Substitutions in an antibody Fv modelled against a MoeA C-terminal domain

The target is a MoeA C-terminal domain-containing protein from Euteleostomi.

Target sequence, whose residues are cited without a prefix: MQGILDPRPTIIKARLSCDVKLDPRPEYHRCILTWHHQEPLPWAQSTGNQMSSRLMSMRSANGLLMLPPKTEQYVELHKGEVVDVMVIGRL

Starting Fv, with heavy (H:) and light (L:) chains each numbered sequentially: VH: EVQLVESGGGLVQPDGSLRLSCAVSGYISVLSYDLNWIRQTPGKGLEWVASVSRLGWTDYNPSVKGRITISRDGSKNTFYLQMNSLRAEDTAVYYCAKELYSRTGLRLDVWGQGTLVTVSS VL: DIQLTQSPSSLSASVGDRVTITCRASKSLYIGGVSYINWYQQKPGRAPKLLIYAASNLESGVPSRFSGSGSGTHFTLTISSLQPEDFATYYCQQFLETPWTFGQGTKVEIK

The two are predicted to dock like this:
């Protein structure tokens, strides 16, 4: 390594802004992390379908919502649940 | 009351392997919260080693990535730290510590008593 | 990585003294109205014990002589009147981003 590493992705906790159904494979969805005043966890809002939300994508995703594969116990995640988000932009 | 008890430490040869356990009691499931492994040496102090999130995502300190795997078993209500290719610098007391998320902050609210790993030179 | 530097590394004090320990972060720990810094106490042979979270919140069961303050990159832990059971090592810890990092510790010893 030449001292300029591909940085380890920063992973933070966030609350899910909307219900999401899980896929059999792990998925990574672009999202916008937003802090509400005096709440310790930001909210992660998926930017959704990139084609139908081009104006939303102009506000720039700053995270990748990390969704686990569905299991018999977890077929979906609900709004307000704590999830993991990889930071990809300026917070 | 939530309690964490580490076990599995001991003396191991360089390049050897060891599996640490963190048994959880107190009416709480290992699948319901995030857990961290933290180690301590006189020279490096407290160092975060690995974590597993409630949803099963894992993260590792770069210093141990590729040699250490964190996992959990809901049926035994236990977290594990699999340590391979051990080196002298891995000698430390290893703690497991539970995360707590609340409206006022994030913290490591419950710690085990630790288990000593010694890698002989 | 966020580095935390504690000051002093050690100190000697008498029972009844006011003790102040500082922790400086290499990056701001403040976002959204929250400071992502905690303080732990550790006695020899024991695990760390949480004292203060989010810079200034006292954990349940911790005596009120402990307090925390600060903002941005500069934080303090204060013991207003040192008691015999307070001789220990104190660590700050950031919880903003992985890798979670700790200060090097401040050992408080009896004079």
């Amino acid at each position: 390594m030449q001292g300029i590493l591909d940085p380890r992705p920063t992973i933070i906790k966030a609350r899910l802004s909307c219900d999401v159904k899980l896929d059999p494979r792990p998925e990574y969805h672009r999202c916008i992390l937003t802090w509400h005043h005096q709440e310790p966890l930001p909210w992660a809002q998926s930017t959704g379908n990139q084609m139908s939300s081009r104006l939303m994508s102009m506000r720039s995703a700053n995270g990748l919502l990390m969704l686990p594969p569905k299991t018999e116990q977890y077929v979906e995640l609900h709004k307000g649940e704590v999830v993991d988000v990889m930071v990809i932009g300026r917070l | 009351e939530v309690q964490l008890v580490e076990s599995g430490g001991g003396l191991v040869q360089p390049d050897g392997s060891l599996r640490l356990s963190c048994a959880v009691s107190g009416y709480i499931s290992v699948l319901s919260y995030d857990l961290n492994w933290i180690r301590q040496t006189p020279g490096k102090g407290l160092e975060w080693v690995a974590s597993v999130s409630r949803l099963g995502w894992t993260d590792y300190n770069p210093s141990v990535k590729g040699r250490i795997t964190i996992s959990r078993d809901g049926s035994k209500n236990t977290f594990y730290l699999q340590m391979n290719s051990l080196r002298a610098e891995d000698t430390a007391v290893y703690y497991c510590a539970k995360e707590l998320y609340s409206r006022t902050g994030l913290r490591l609210d419950v710690w085990g008593q630790g288990t000593l790993v010694t890698v002989s030179s | 990585d966020i580095q935390l530097t504690q000051s002093p590394s050690s100190l000697s004090a008498s029972v009844g003294d006011r003790v102040t320990i500082t922790c400086r972060a290499s990056k701001s720990l403040y976002i959204g109205g929250v400071s992502y810094i905690n303080w732990y106490q550790q006695k020899p042979g024991r695990a760390p014990k949480l004292l203060i979270y989010a810079a200034s919140n006292l954990e349940s069961g911790v005596p009120s002589r402990f307090s925390g303050s600060g903002s941005g990159t500069h934080f303090t832990l204060t013991i207003s009147s040192l008691q015999p059971e307070d001789f220990a090592t104190y660590y700050c810890q950031q919880f903003l981003e992985t890798p979670w990092t700790f200060g090097q510790g401040t050992k408080v010893e009896i004079k």

All structures and effects on binding described here come from computational prediction, and none has been measured at the bench.

1. With L:T98L in CDR-L3, predicted affinity falls. L:Thr98 hydrogen-bonds to Arg8 in the starting design, which a leucine side chain cannot do. The mutant has no reliable modelled position on the target, so blaming the lost bond is an inference. The starting sequence remains the working design.

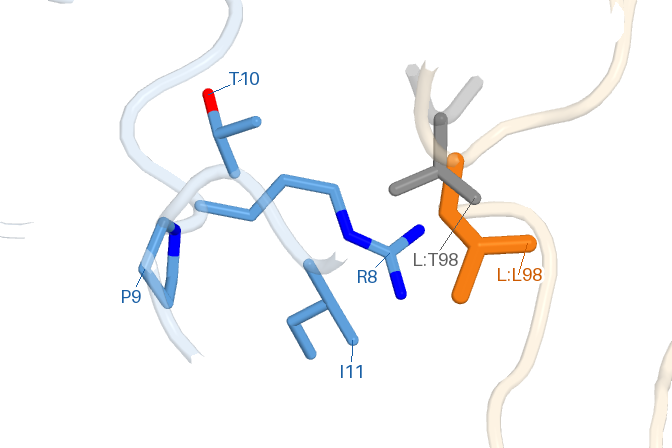
L:T98L beside Arg8, Thr10 and Ile11, with the old side chain gray, the new one orange and target residues blue. These views use one predicted model apiece and draw its polar contacts as dashes; the discussion ignores those that don't recur across predictions.

2. H:L106I + L:Y36F + L:L96P brings a large predicted loss. In the working design, H:Leu106 of CDR-H3 rests against Pro40 and Leu41, L:Tyr36 of CDR-L1 hydrogen-bonds to Trp35 and the Pro40 backbone, and L:Leu96 of CDR-L3 grazes Ile12. Removing the tyrosine hydroxyl or constraining a loop with proline could each do harm, but the mutant's placement is uncertain and the substitutions cannot be separated.

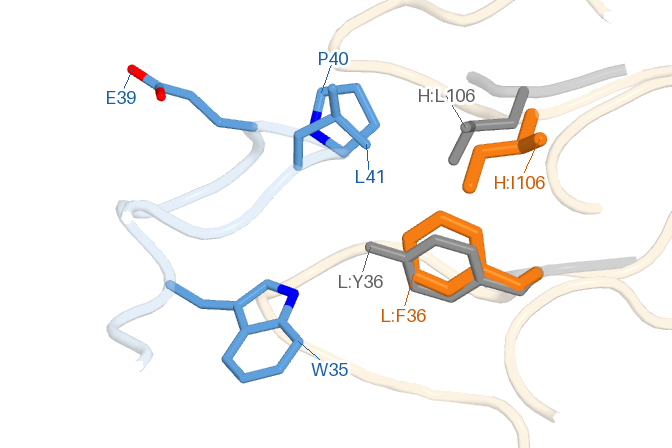
L:Y36F and H:L106I near Trp35, Pro40 and Leu41, overlaid on the earlier design's pose.

3. Predicted binding is much weaker for L:T98D. An aspartate might seem a natural partner for Arg8, yet no dependable complex emerges. Since leucine also fares poorly, the site may need threonine's particular combination of a hydroxyl and a compact, branched shape.

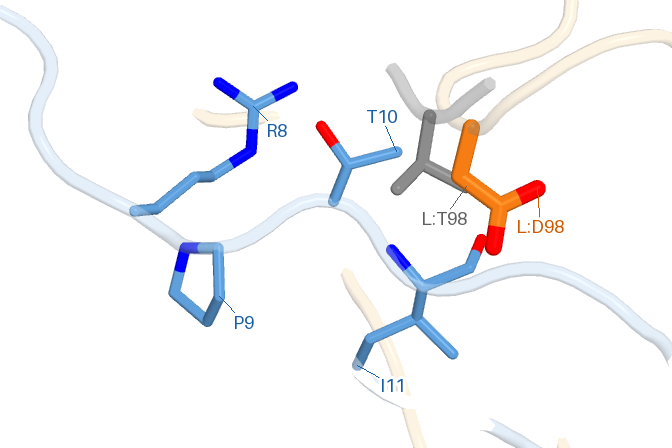
L:T98D beside Arg8, Pro9, Thr10 and Ile11.

4. H:L55N + H:Y60L + H:L106V lowers predicted affinity. H:Leu55 of CDR-H2 lies on a hydrophobic patch formed by Pro68, Leu77 and Val83, where polar asparagine should be a poor match. H:Tyr60 only brushes Arg8, while valine shortens the side chain that meets Pro40 and Leu41. The model cannot place this mutant with confidence, and no single cause can be assigned.

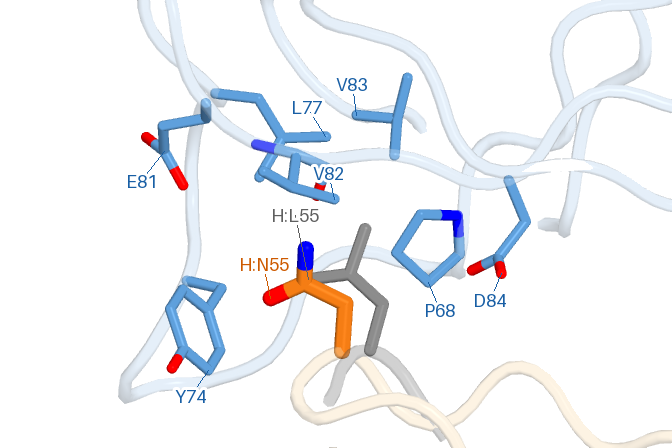
H:L55N near Pro68, Leu77 and Val83, overlaid on the earlier design's pose.

5. L:P99H, in CDR-L3, yields a predicted gain. The proline hardly reaches Arg8, whereas histidine lies against it and forms a hydrogen bond. Neighbouring L:Thr98 now bonds to the backbone of Ile11, and H:Tyr101 bonds to Lys13. These additions appear to outweigh lost contacts from H:Ser53 and H:Trp57 to Asp84 and from H:Leu106 to Leu41. This mutant becomes the working design.

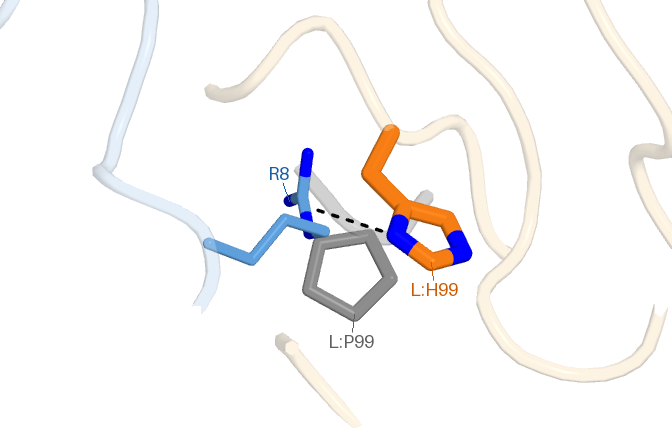
L:P99H beside Arg8.

6. H:D59V + L:I31R + L:H99S leaves predicted affinity essentially unchanged. Valine in CDR-H2 gives up a salt bridge to Arg8 and just reaches Ile11, serine abandons the histidine's hold on Arg8, and arginine in CDR-L1 leans on Trp35 as isoleucine did. Renewed contacts from H:Ser53 and H:Trp57 to Asp84 may offset the losses. The substitutions are not kept.

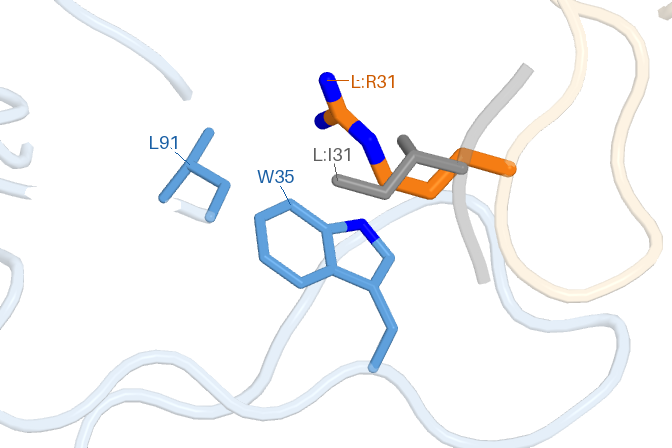
L:I31R beside Trp35 and Leu91.

7. L:Y36F on its own weakens predicted binding. The ring still rests on Pro40, but the hydrogen bonds to Trp35 and the Pro40 backbone disappear. Because the residues differ only by a hydroxyl, that group probably anchors CDR-L1 to this target loop.

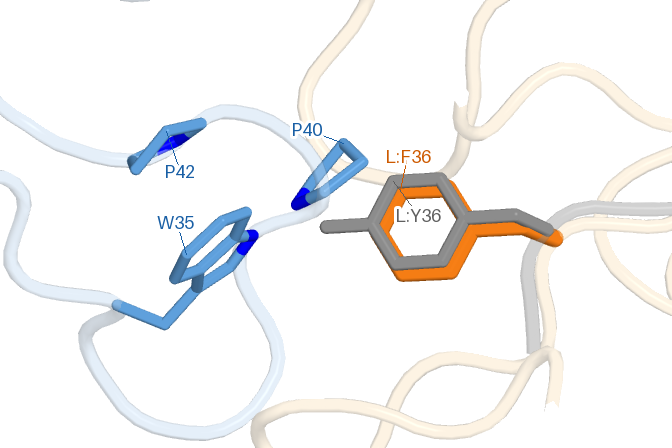
L:Y36F among Trp35, Pro40 and Pro42.

8. H:R103K, in CDR-H3, makes no appreciable difference to predicted binding. Arginine and lysine are both positive, and each only skims Gln38 and Pro40, so little is at stake in the exchange. The working design keeps arginine.

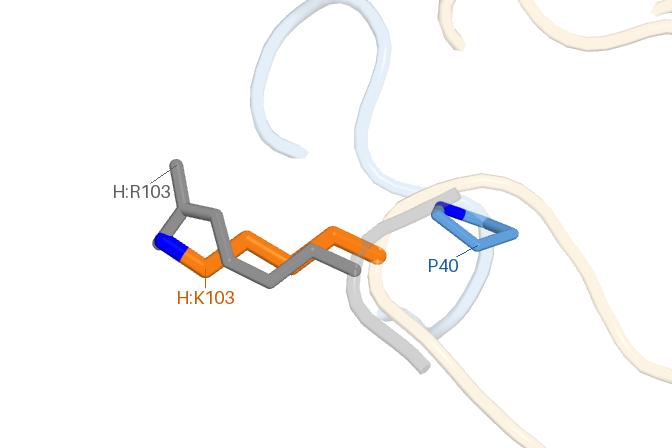
H:R103K near Pro40.

9. Predicted affinity rises with H:D59N + H:T104S + L:G32S. In CDR-L1, L:Ser32 makes a backbone-to-backbone hydrogen bond with Gln38, which the glycine only grazes in the working design. H:Asn59 surrenders the Arg8 salt bridge, and H:Ser104 stays as marginal to Pro40 as threonine was. A better-seated CDR-L1 is plausible, especially as L:Val34 gains contact with Glu39, but no substitution can be credited alone. All three are carried forward.

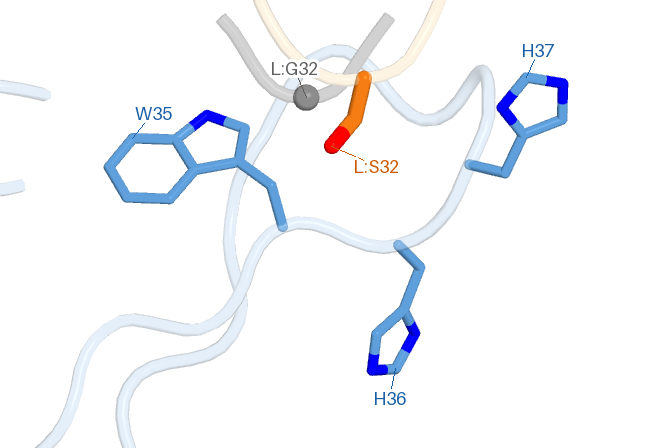
L:G32S beside Trp35, His36 and His37.

10. A predicted loss follows L:Y30S in CDR-L1. Neither residue touches the target consistently, so the contacts offer no explanation. The tyrosine might support the shape of its own loop.

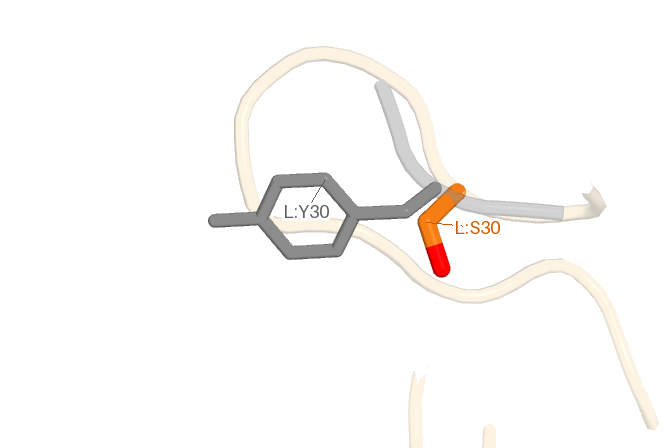
L:Y30S, with no target residue close enough to draw.

11. With L:S32H, predicted binding is weaker. Histidine settles against Trp35, but the backbone bond to Gln38 is gone. The larger side chain probably displaces the loop, trading a well-aligned hydrogen bond for less useful packing.

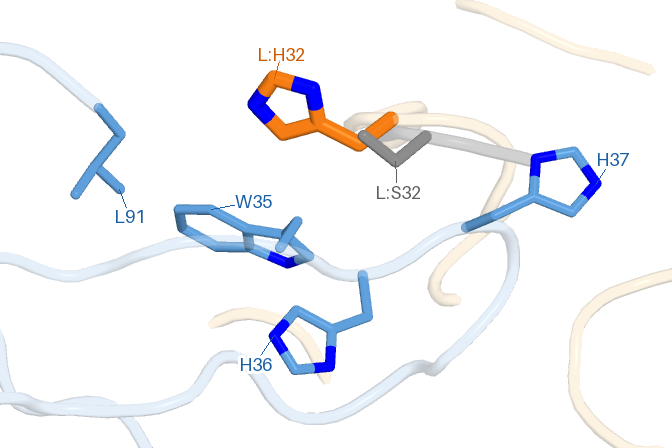
L:S32H near Trp35, His36, His37 and Leu91.

12. L:Y36S reduces predicted affinity. Serine retains a hydroxyl but is too short to reach the tyrosine's partners, and it makes no stable target contact. L:Phe95 picks up contact with Pro40, while H:Arg54 loses a hydrogen bond to Tyr74. Together with the phenylalanine mutant, this suggests that the hydroxyl needs the ring to position it.

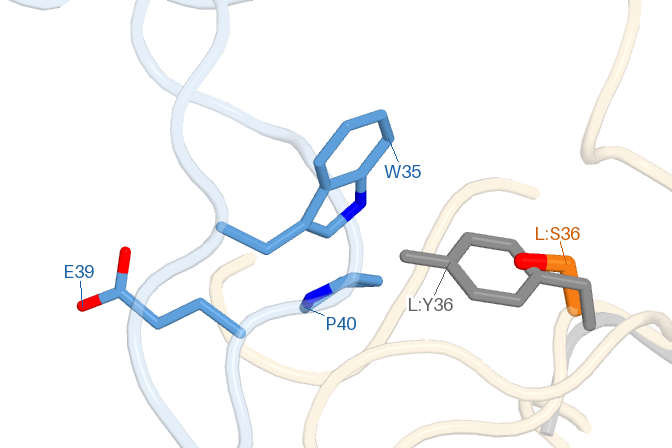
L:Y36S near Trp35, Glu39 and Pro40.

13. For L:W100Y, in CDR-L3, predicted binding is stronger. Neither aromatic residue makes lasting contact with the target, so the gain is not explained by the interface. An indirect effect on loop packing is possible. The tyrosine joins the working design.

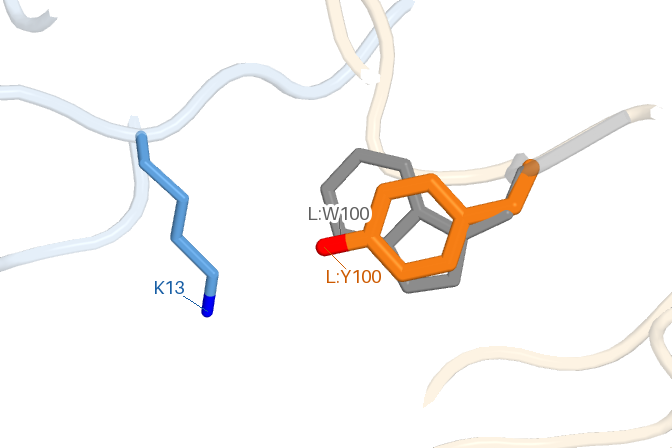
L:W100Y with Lys13 nearby.

14. Predicted affinity falls sharply with H:L55Y + L:S32G + L:T98S. H:Tyr55 leaves Val83 and hydrogen-bonds to Glu81, while adjacent H:Arg54 loses its salt bridge to Glu81 and its bond to the Val82 backbone. L:Gly32 keeps the Gln38 bond but not the one to His37, and L:Ser98 holds Ile11 but no longer lies against Ile12 and Lys13. New interactions, including a salt bridge from H:Glu99 to Lys13, do not appear to compensate. The bulky tyrosine may crowd out H:Arg54, although the loss could be shared among the substitutions.

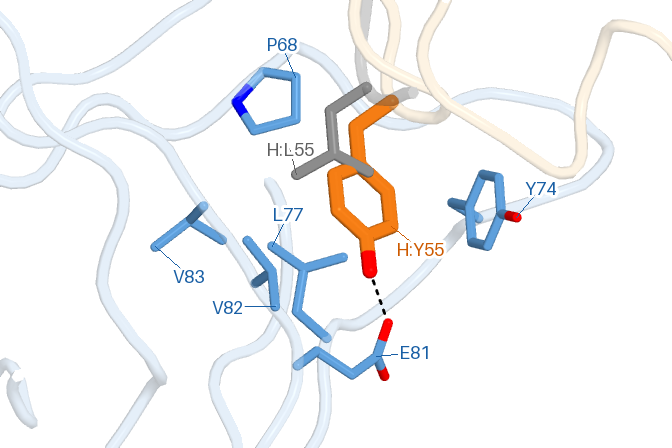
H:L55Y among Pro68, Tyr74, Leu77, Glu81 and Val83.

15. L:Y36G causes a large predicted loss. Without a side chain, the position gives up its hydrogen bonds and its packing against Pro40, and L:His99 also loses its packing against Arg8. L:Phe95 again meets Pro40, apparently to little benefit. Added backbone flexibility may explain why the drop is steeper than those seen with phenylalanine or serine.

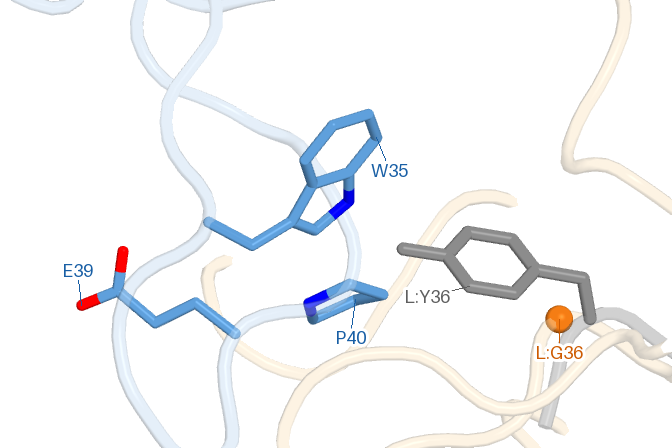
L:Y36G near Trp35, Glu39 and Pro40.

16. H:N59F raises predicted affinity. Asparagine makes only glancing contact with Ile11 and Asp84, whereas the phenylalanine ring lies against both and against Met66. H:Ser53 also regains its hydrogen bond to Asp84. The ring probably covers a partly hydrophobic surface that the smaller aspartate, valine and asparagine leave unfilled. It is adopted into the working design.

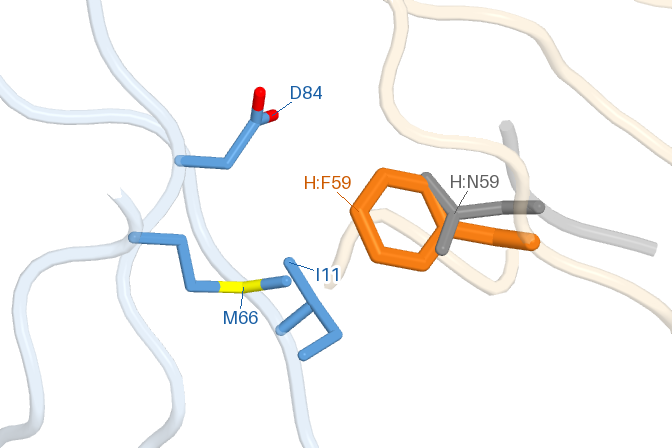
H:N59F among Ile11, Met66 and Asp84.

17. Predicted binding holds about level with H:T58P in CDR-H2. Neither residue engages the target steadily, and an added contact between neighbouring H:Trp57 and Asp84 brings no clear benefit. The loop seems to tolerate proline, but threonine is retained.

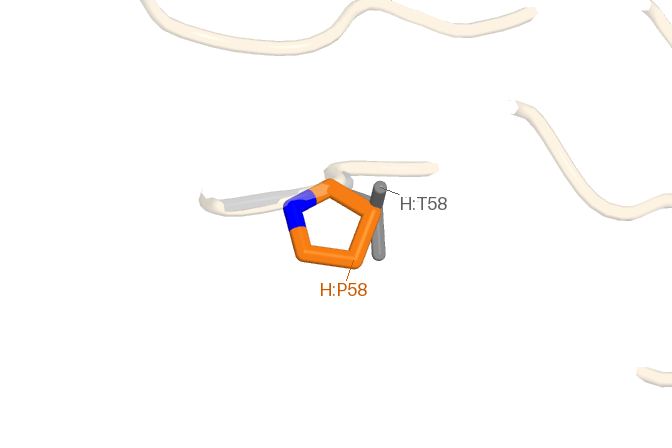
H:T58P, with no target residue close enough to draw.

18. H:Y101D + H:L106E + L:E97Y produces neither a clear predicted gain nor a loss. In CDR-H3, aspartate forfeits the tyrosine's packing against Lys13 and Val82, while glutamate lies against Lys13 as leucine did. In CDR-L3, L:Tyr97 extends the contact with Thr10 to Ile12 and Leu91. Elsewhere, H:Ser102 reaches Leu41, but H:Arg103 approaches the like charge of Arg15. These effects may cancel, and the working design stands.

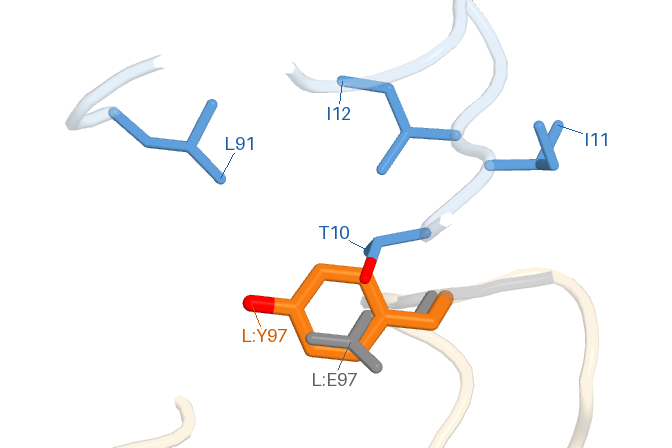
L:E97Y beside Thr10, Ile11, Ile12 and Leu91.

The best design overall is mutant 16, which differs from the start by H:D59F + H:T104S + L:G32S + L:P99H + L:W100Y. Its predicted binding is much stronger than that of the starting Fv, and its interface is modelled with confidence.

Final sequence: VH: EVQLVESGGGLVQPDGSLRLSCAVSGYISVLSYDLNWIRQTPGKGLEWVASVSRLGWTFYNPSVKGRITISRDGSKNTFYLQMNSLRAEDTAVYYCAKELYSRSGLRLDVWGQGTLVTVSS VL: DIQLTQSPSSLSASVGDRVTITCRASKSLYISGVSYINWYQQKPGRAPKLLIYAASNLESGVPSRFSGSGSGTHFTLTISSLQPEDFATYYCQQFLETHYTFGQGTKVEIK

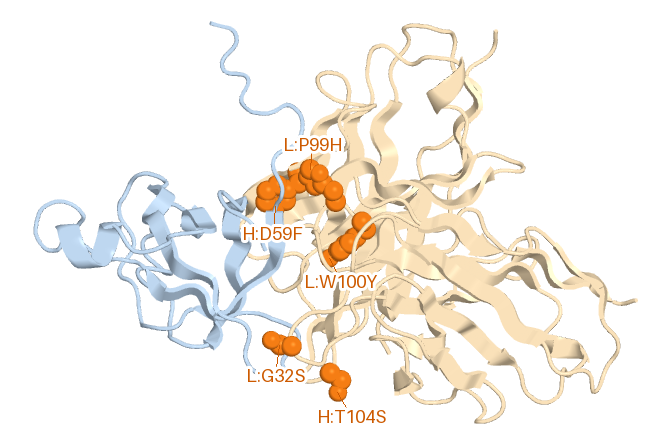
The final complex, with the target pale blue, the binder pale orange and side chains that differ from the start as orange spheres.

On the heavy chain, the predictions favor hydrophobic and aromatic side chains in CDR-H2. H:Leu55 covers Pro68, Leu77 and Val83, H:Trp57 lies across Tyr28, Met66 and Leu67, and H:Phe59 meets Ile11 and Met66. Polar interactions border this patch, pairing H:Arg54 with Glu81, H:Ser53 with Asp84 and H:Asp34 with Lys13. Of these heavy-chain residues, only H:Phe59 is supported by a single substitution.

On the light chain, the predictions favor L:Tyr36, with both ring and hydroxyl, at Trp35 and Pro40, and a small residue such as L:Ser32 that lets the backbone pair with Gln38. In CDR-L3 they favor L:Thr98 along Ile11 and L:His99 against Arg8, although a combined mutant lacking that histidine shows no net predicted loss. L:Tyr30 and L:Tyr100 are also preferred, despite making no steady target contact.

The predictions argue against removing the hydroxyl or ring of L:Tyr36, replacing L:Ser32 with bulky histidine, or exchanging L:Thr98 for leucine or aspartate. Asparagine or tyrosine in place of H:Leu55 is also suspect, though each appears only in combination. Charge pairing alone is a poor guide here, since aspartate near Arg8 is unfavorable in place of L:Thr98, and predicted affinity improves in a mutant that gives up the salt bridge from H:Asp59.